The starting design is a 94-residue helical minibinder that lays its second and third helices against a STAS/SEC14 domain-containing protein from Clostridium.

Target sequence: MKIQKKNNMSNYSMEVIGNKAILSSKGMFSKEDAENYIKDFVTFTRSNNTSSLILVIENAELKTSFPDVKPFYEKMSELYINSNFKKKYMLMPESAIAGMQIKKLDEKFFKEIKMISNINEAI

Starting binder sequence: GPRVTPEELDRLLGYVADFVASVGRSVAARRRAFLRAFDAFMALVDKHPQLKAESVARVLEIFDSALSSIGDPPLLERQIDELARAIREDIGEQ

Backbone model:
Amino acid sequence: MKIQKKNNMSNYSMEVIGNKAILSSKGMFSKEDAENYIKDFVTFTRSNNTSSLILVIENAELKTSFPDVKPFYEKMSELYINSNFKKKYMLMPESAIAGMQIKKLDEKFFKEIKMISNINEAI
Amino acid sequence: GPRVTPEELDRLLGYVADFVASVGRSVAARRRAFLRAFDAFMALVDKHPQLKAESVARVLEIFDSALSSIGDPPLLERQIDELARAIREDIGEQ
């Protein structure tokens, strides 16, 4: 199963590749994009045996979002933390602002999701 | 929604001017000036949903470049100049 949504400003996908759930996010999310991402994540986790999968959140090309997306950062963090994946990893975005915004997440996020610099670290 | 007023634009450009002034100061001072300008811009965007998405995105990309350049005064000064120009031309003319 692969979920893919792309528009002129953002591109995200959710796909099982081997034993990994690869969640790729690129560009700038609107509020609508963030709402769709949350709905699609819920669908994706209900459609897969997540306890056998390693979560890899691929945010390398993620840019900052419009200000009305800010509430969705905390909601998405909560969904990742509470998901039933075997292990959870995130690639830090190259964007300085997006990186700054992620670093402001609750310490519970960083206890649950391990930050990595290369997808090969997601073992 | 309501148009950006000249007063709102002047206030935002005041934060950008403070950011320019911070270039000769410590990295910590530059980061604080960056955050004030960035937060002011984001508040303006939130208040004015009619602003063209492309214009907002362009200004946000310049903010991102400025933050990436925070440790390089000549490059940072160039990015802040571009920021002020984009705010006047792309935001202020809407």

On helix 2 of the binder, Phe34 and Phe38 rest against target Ile97 and Leu35 against target Met100, while Met42, Val45 and Asp46 gather around target Pro67. On helix 3, Ala53, Val56, Ala57, Leu60 and Glu61 cover target loops bearing Met9, Met28, Thr64 and Phe66. Further along, binder Asp64 hydrogen-bonds to target Ser95 and the backbone of Ala96 and Ile97, and binder Leu67 lies against those last two residues.

All structures and binding changes here come from a computational model, not from measurement. Each variant is made from the best design so far, called the working design, and compared with it.

Relative to the starting design, L35F+E61R weakens the predicted association with the target. Phe35 meets target Met100 much as leucine did, but Arg61 only grazes target Met28, against which the glutamate packed. The new positive charge near target Lys63 may be unwelcome, although the two mutations cannot be judged separately.

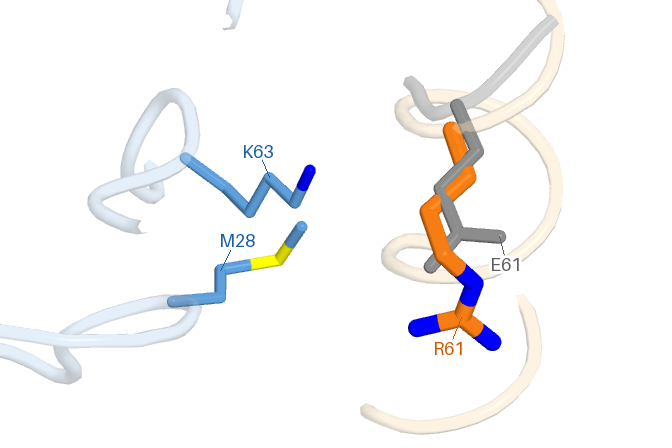
E61R beside target Met28 and Lys63, with the old side chain in gray, the new one in orange and target residues in blue. Throughout, dashed lines are the polar contacts of just the one model drawn; a bond that most other predictions lack is treated as absent in the text.

Under the D46N variant, interaction with the target is expected to be essentially unaffected. The helix 2 asparagine lies against target Pro67 as the aspartate did, and elsewhere binder Glu61 loses touch with target Met28. The two side chains are similar in shape, so the charge at position 46 seems to matter little. The starting design stays.

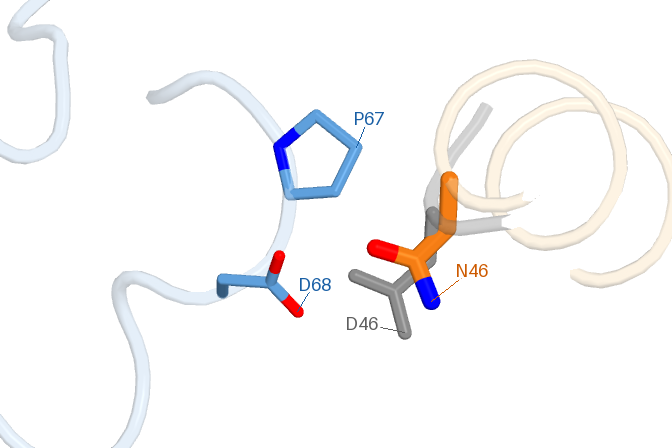
D46N with target Pro67 and Asp68.

For L35W+D64A, the computed verdict is much worse binding. The binder has no reliable placement, so its new contacts are unknown. Tryptophan adds bulk beside target Met100, and alanine cannot make the hydrogen bonds of Asp64. That loss is a plausible cause, since a carboxylate is well suited to the exposed backbone NH groups at the start of a helix, where target Ala96 and Ile97 lie.

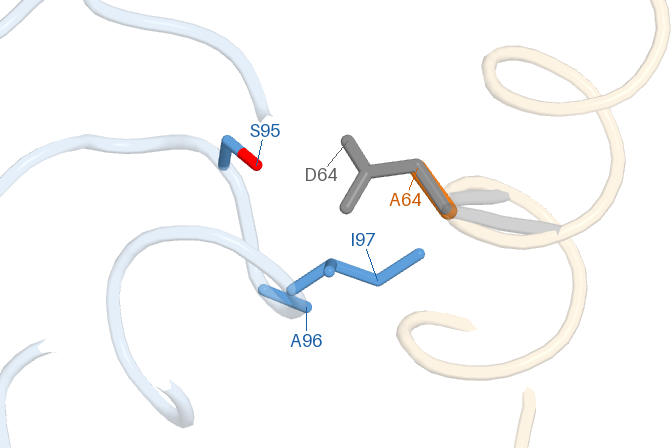
D64A, laid onto the earlier design's pose, with target Ser95, Ala96 and Ile97.

R85E strengthens the modelled association relative to the working design. Position 85 is on helix 4, where neither side chain makes steady contact with the target, and the only interface change is that binder Glu61 leaves target Met28. The contacts do not explain the gain, which might arise from overall charge or the binder's own fold. R85E is carried forward.

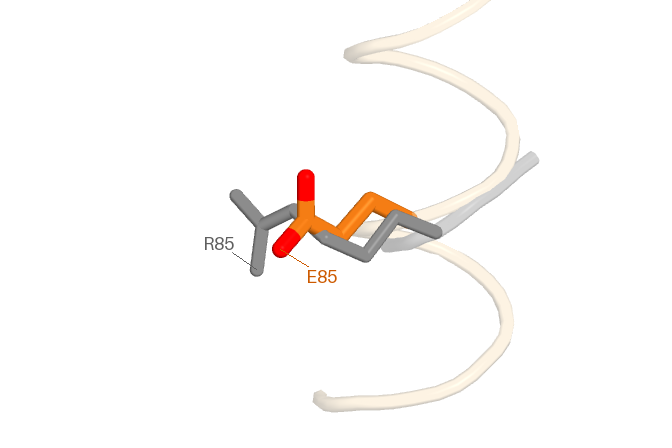
R85E, with no target residue near enough to be drawn.

With M42L+D64H, the interaction is predicted to be strongly disfavoured, and the complex has no dependable arrangement. Leucine puts a branched side chain where Met42 met target Pro67. Histidine replaces the compact carboxylate at target Ser95, Ala96 and Ile97 with a larger, mostly neutral ring that is unlikely to reproduce its hydrogen bonds. Either mutation could contribute.

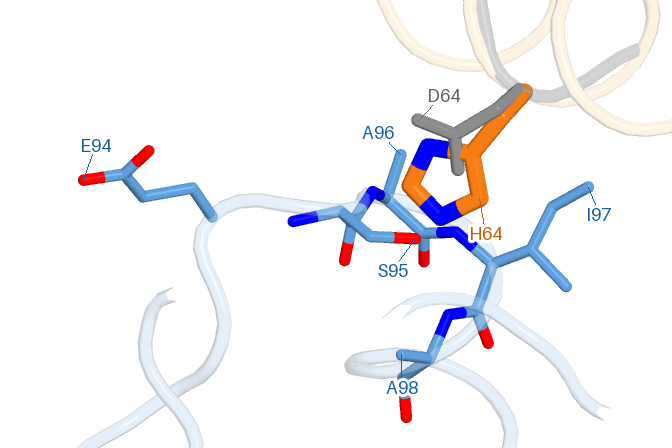
D64H, laid onto the earlier design's pose, with target residues Glu94 to Ala98.

Predicted binding holds steady with L35E. Leucine packed against target Met100, whereas glutamate merely brushes Met100 and Lys104. Giving up a hydrophobic contact at no evident cost suggests that this helix 2 position is peripheral, with room for a charge to face solvent. The working design keeps Leu35.

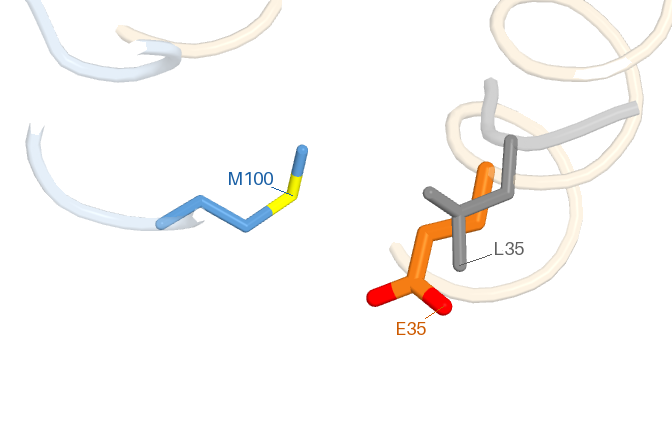
L35E with target Met100.

Compared with the working design, E54F+A57G greatly weakens the computed association. No trustworthy binding geometry emerges. Glu54 had only skimmed target Asn8, and phenylalanine brings a large nonpolar ring to that edge. Glycine removes the methyl group that Ala57 set against target Met28 and may also loosen helix 3, but the pair does not show which change matters more.

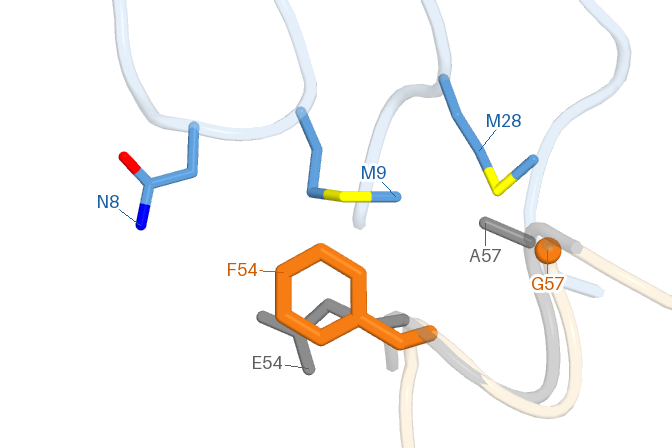
E54F and A57G with target Asn8, Met9 and Met28.

Under L60Q, the interaction is expected to be heavily disfavoured. Glutamine still reaches target Met28 and Thr64, the same partners as the helix 3 leucine, so the difference probably lies in chemistry. An amide enclosed at an interface gives up its water and needs hydrogen bonds in return, and none to the target appears here. Leucine fills the space without that cost.

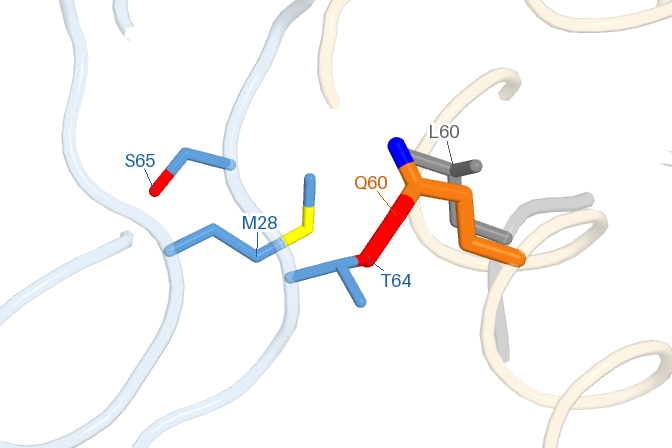
L60Q with target Met28, Thr64 and Ser65.

The modelled verdict on F38S+V56L is a steep decline in binding. The binder's position becomes uncertain. Serine removes the aromatic ring that covered target Ile97, while leucine lengthens the side chain facing target Phe66. A gap in one place, crowding in the other, or both could be responsible.

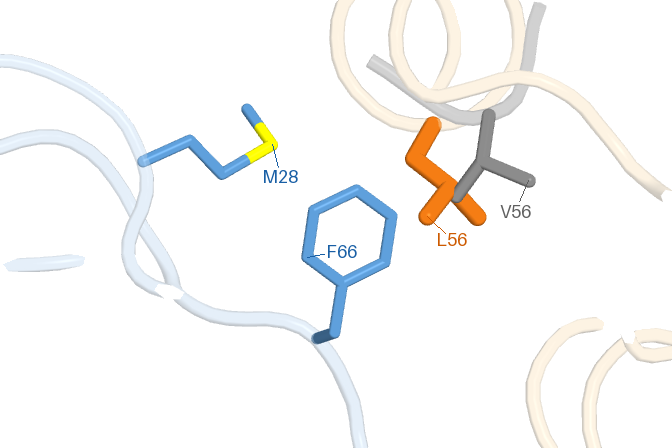
V56L, laid onto the earlier design's pose, with target Met28 and Phe66.

Relative to the working design, F38L sharply weakens the predicted association. Leucine remains in contact with target Ile97, but it is smaller than phenylalanine and lacks its flat face. Because this mutation stands alone, it indicates that hydrophobicity is not enough at this helix 2 position. The ring probably fills the space or braces the binder's helices in a way leucine cannot.

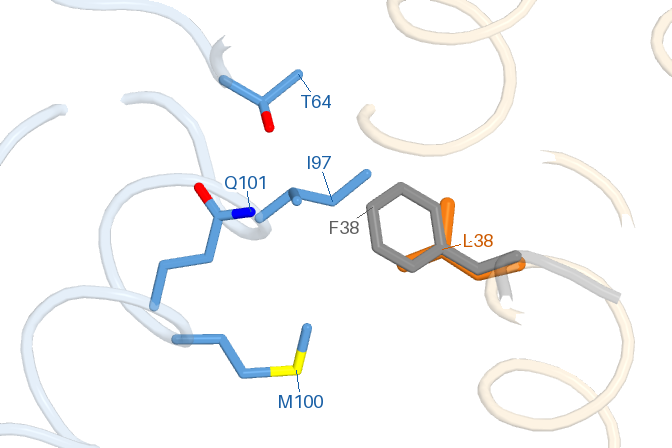
F38L with target Thr64, Ile97, Met100 and Gln101.

With M42E+E85R, the computed interaction is disfavoured. Glu42 keeps the contact with target Pro67 and adds a salt bridge to target Lys70. Meanwhile binder Leu60 picks up target Phe66, and binder Asp46 loses Pro67. Arg85 makes no steady contact, but it undoes the earlier favourable mutation and could account for the decline. The salt bridge does not rescue the pair, and its own worth remains unclear.

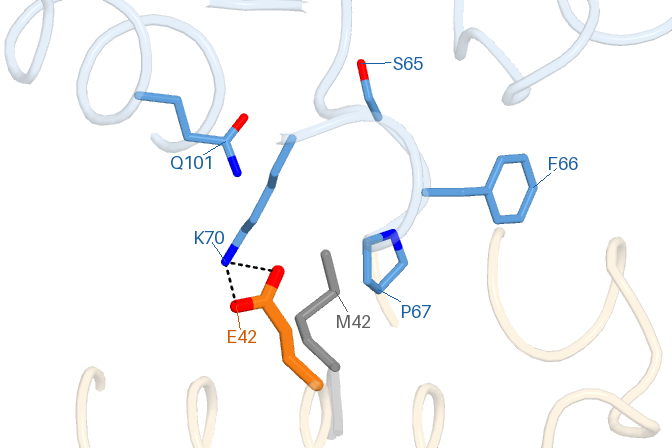
M42E with target Ser65, Phe66, Pro67, Lys70 and Gln101.

Predicted binding is far poorer for V45T+D64N. Although both mutations nearly preserve shape, the binder finds no well-defined seat. Threonine puts a hydroxyl where Val45 offered a methyl to target Pro67. Asparagine removes the charge at position 64 and turns one acceptor into a donor, which should suit the backbone of target Ala96 and Ile97 less well.

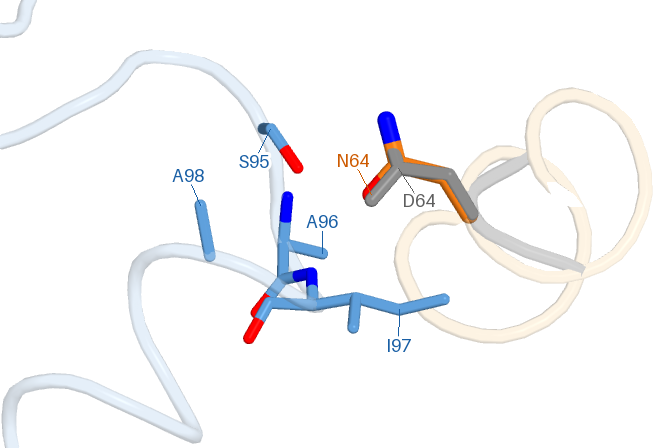
D64N, laid onto the earlier design's pose, with target Ser95, Ala96, Ile97 and Ala98.

Against the working design, F34V+L60R greatly weakens the modelled association. How the proteins would meet is unresolved. Valine shortens the side chain that reached target Ile97, and arginine brings a charge to the snug site at target Met28 and Thr64, close to Lys63. The result agrees with the preference for leucine suggested by L60Q, though the loss of Phe34 may add to it.

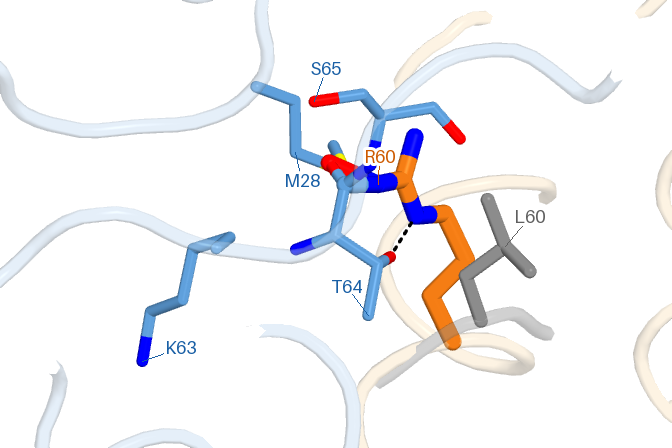
L60R with target Met28, Lys63, Thr64 and Ser65.

Under E61D+G92A, interaction with the target is predicted to be favoured. In the working design, Glu61 on helix 3 lies against target Lys63 and forms a salt bridge with it. Aspartate keeps the bridge without the packing, perhaps at less cost in flexibility. Position 92, in a loop near the binder's end, has no steady target contact before or after. The contacts do not identify the source of the gain, and both mutations are carried forward.

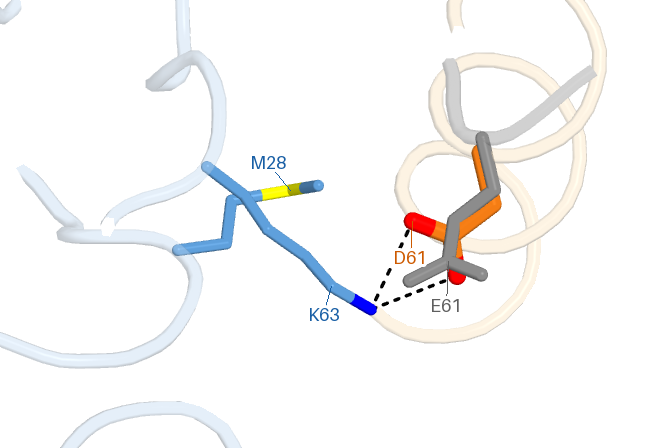
E61D with target Met28 and Lys63.

The computed verdict on M42Y+D46E is improved binding. Met42 offered only packing against target Pro67, whereas tyrosine packs against Pro67 and Lys70 and hydrogen-bonds to target Thr64 and the backbone of Ser65. A ring tipped with a hydroxyl suits a site where nonpolar surface adjoins polar loop atoms. Glu46 simply retains the Pro67 contact, so tyrosine is the likelier contributor, though it is not tested alone. Both join the working design.

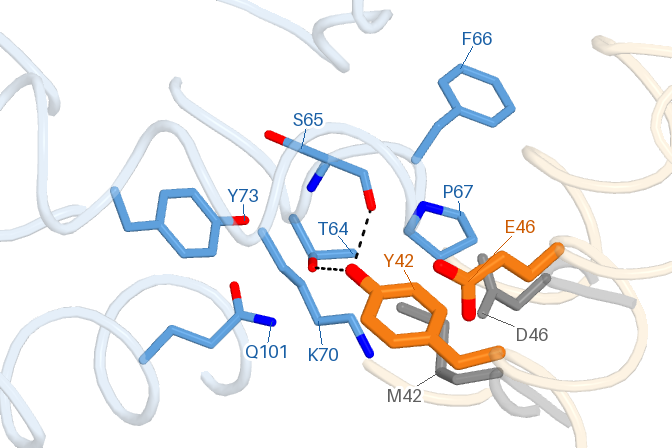
M42Y and D46E with target Thr64, Ser65, Pro67 and Lys70.

Relative to this working design, Y42K+F63L severely weakens the predicted association. Lys42 still touches target Pro67 but loses the hydrogen bonds to Thr64 and Ser65 and the packing on Lys70, whose charge may repel it. Position 63 on helix 3 hardly reaches target Ile97 as either residue, although shrinking it could disturb the binder's core.

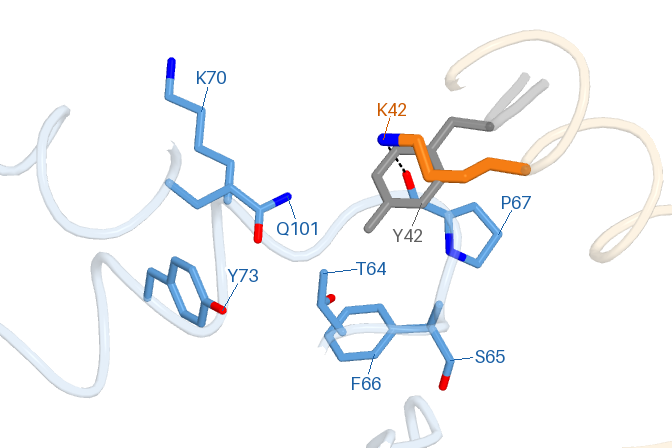
Y42K with target Thr64, Ser65, Pro67 and Lys70.

With F38M+D64T, the interaction is expected to be strongly disfavoured. The model cannot place the binder with any assurance. Flexible methionine replaces the ring against target Ile97, and threonine offers only a short hydroxyl-bearing side chain where aspartate engaged target Ser95 and the adjoining backbone. F38L has already shown that losing the ring can be costly by itself, so the share due to D64T is unknown.

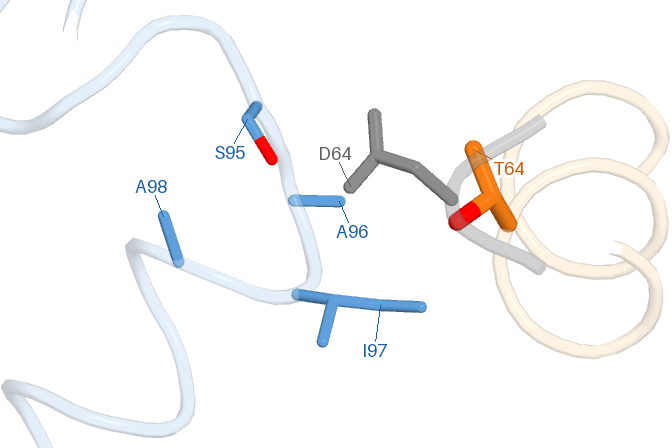
D64T with target Ser95, Ala96, Ile97 and Ala98.

Modelled binding worsens with L67V. Leucine on helix 3 sits firmly against target Ala96 and Ile97, while the shorter valine only just reaches them. Both are nonpolar, so lost reach is the simplest explanation, perhaps compounded by valine's poorer fit in a helix.

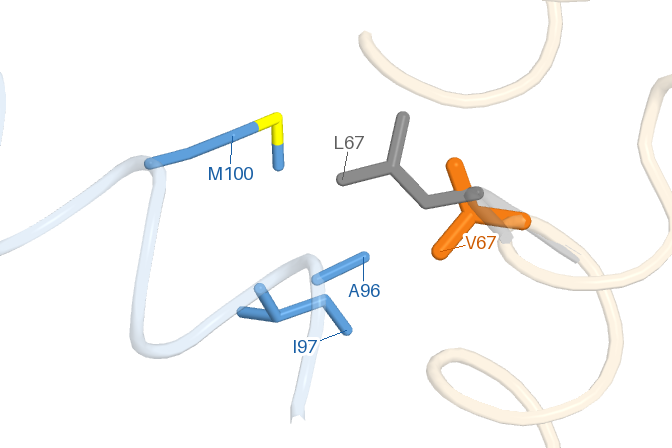
L67V with target Ala96, Ile97 and Met100.

Compared with the working design, Y42N+L67M greatly weakens the computed association. Asparagine keeps only the contact with target Pro67 and, though polar, appears too short to recover tyrosine's hydrogen bonds. Met67 touches target Ala96 but no longer Ile97, which suggests that shape matters there as well as length. Both parts of the interface lose contacts, and neither mutation can be singled out.

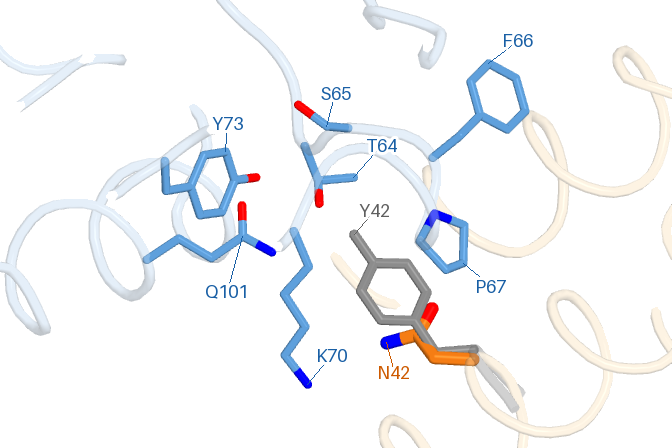
Y42N with target Thr64, Ser65, Pro67 and Lys70.

The best design overall carries M42Y+D46E+E61D+R85E+G92A. It has a confidently modelled interface and is predicted to bind far better than the starting design.

Final binder sequence: GPRVTPEELDRLLGYVADFVASVGRSVAARRRAFLRAFDAFYALVEKHPQLKAESVARVLDIFDSALSSIGDPPLLERQIDELAEAIREDIAEQ

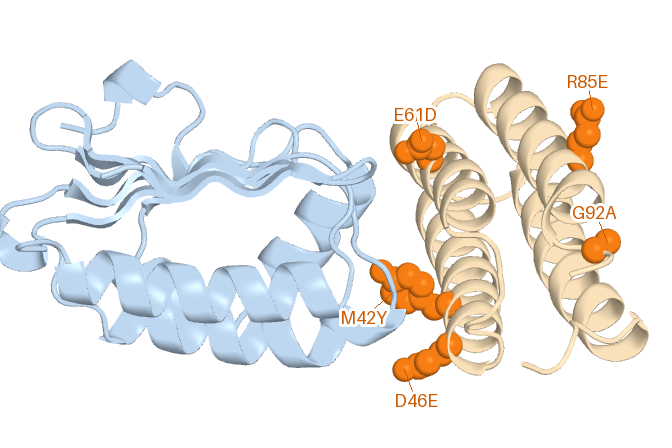
The whole final complex, with the target in pale blue, the binder in pale orange and side chains that differ from the start as orange spheres.

For this target, the predictions favour well-fitted nonpolar side chains combined with precisely placed polar groups. Single mutations give the clearest evidence: binder Phe38 against target Ile97, Leu60 against target Met28 and Thr64, and Leu67 against target Ala96 and Ile97. Paired mutations support Tyr42, which both covers target Pro67 and hydrogen-bonds to the neighbouring loop, and Asp64, which engages target Ser95 and the backbone beyond it. Every variant lacking Asp64 is computed to fare far worse, though each has a second mutation. An acidic residue at binder position 61 complements target Lys63, and glutamate is preferred to arginine at 85 for reasons the contacts leave open.

Binder Phe34, Val45, Val56 and Ala57 complete the nonpolar face and are prudent to keep, although none is changed alone. Position 35 tolerates glutamate and position 46 tolerates asparagine. The predictions argue against shrinking the side chains at 38 and 67, putting a polar or charged group at 60, and giving up the hydrogen bonds at 42 and 64.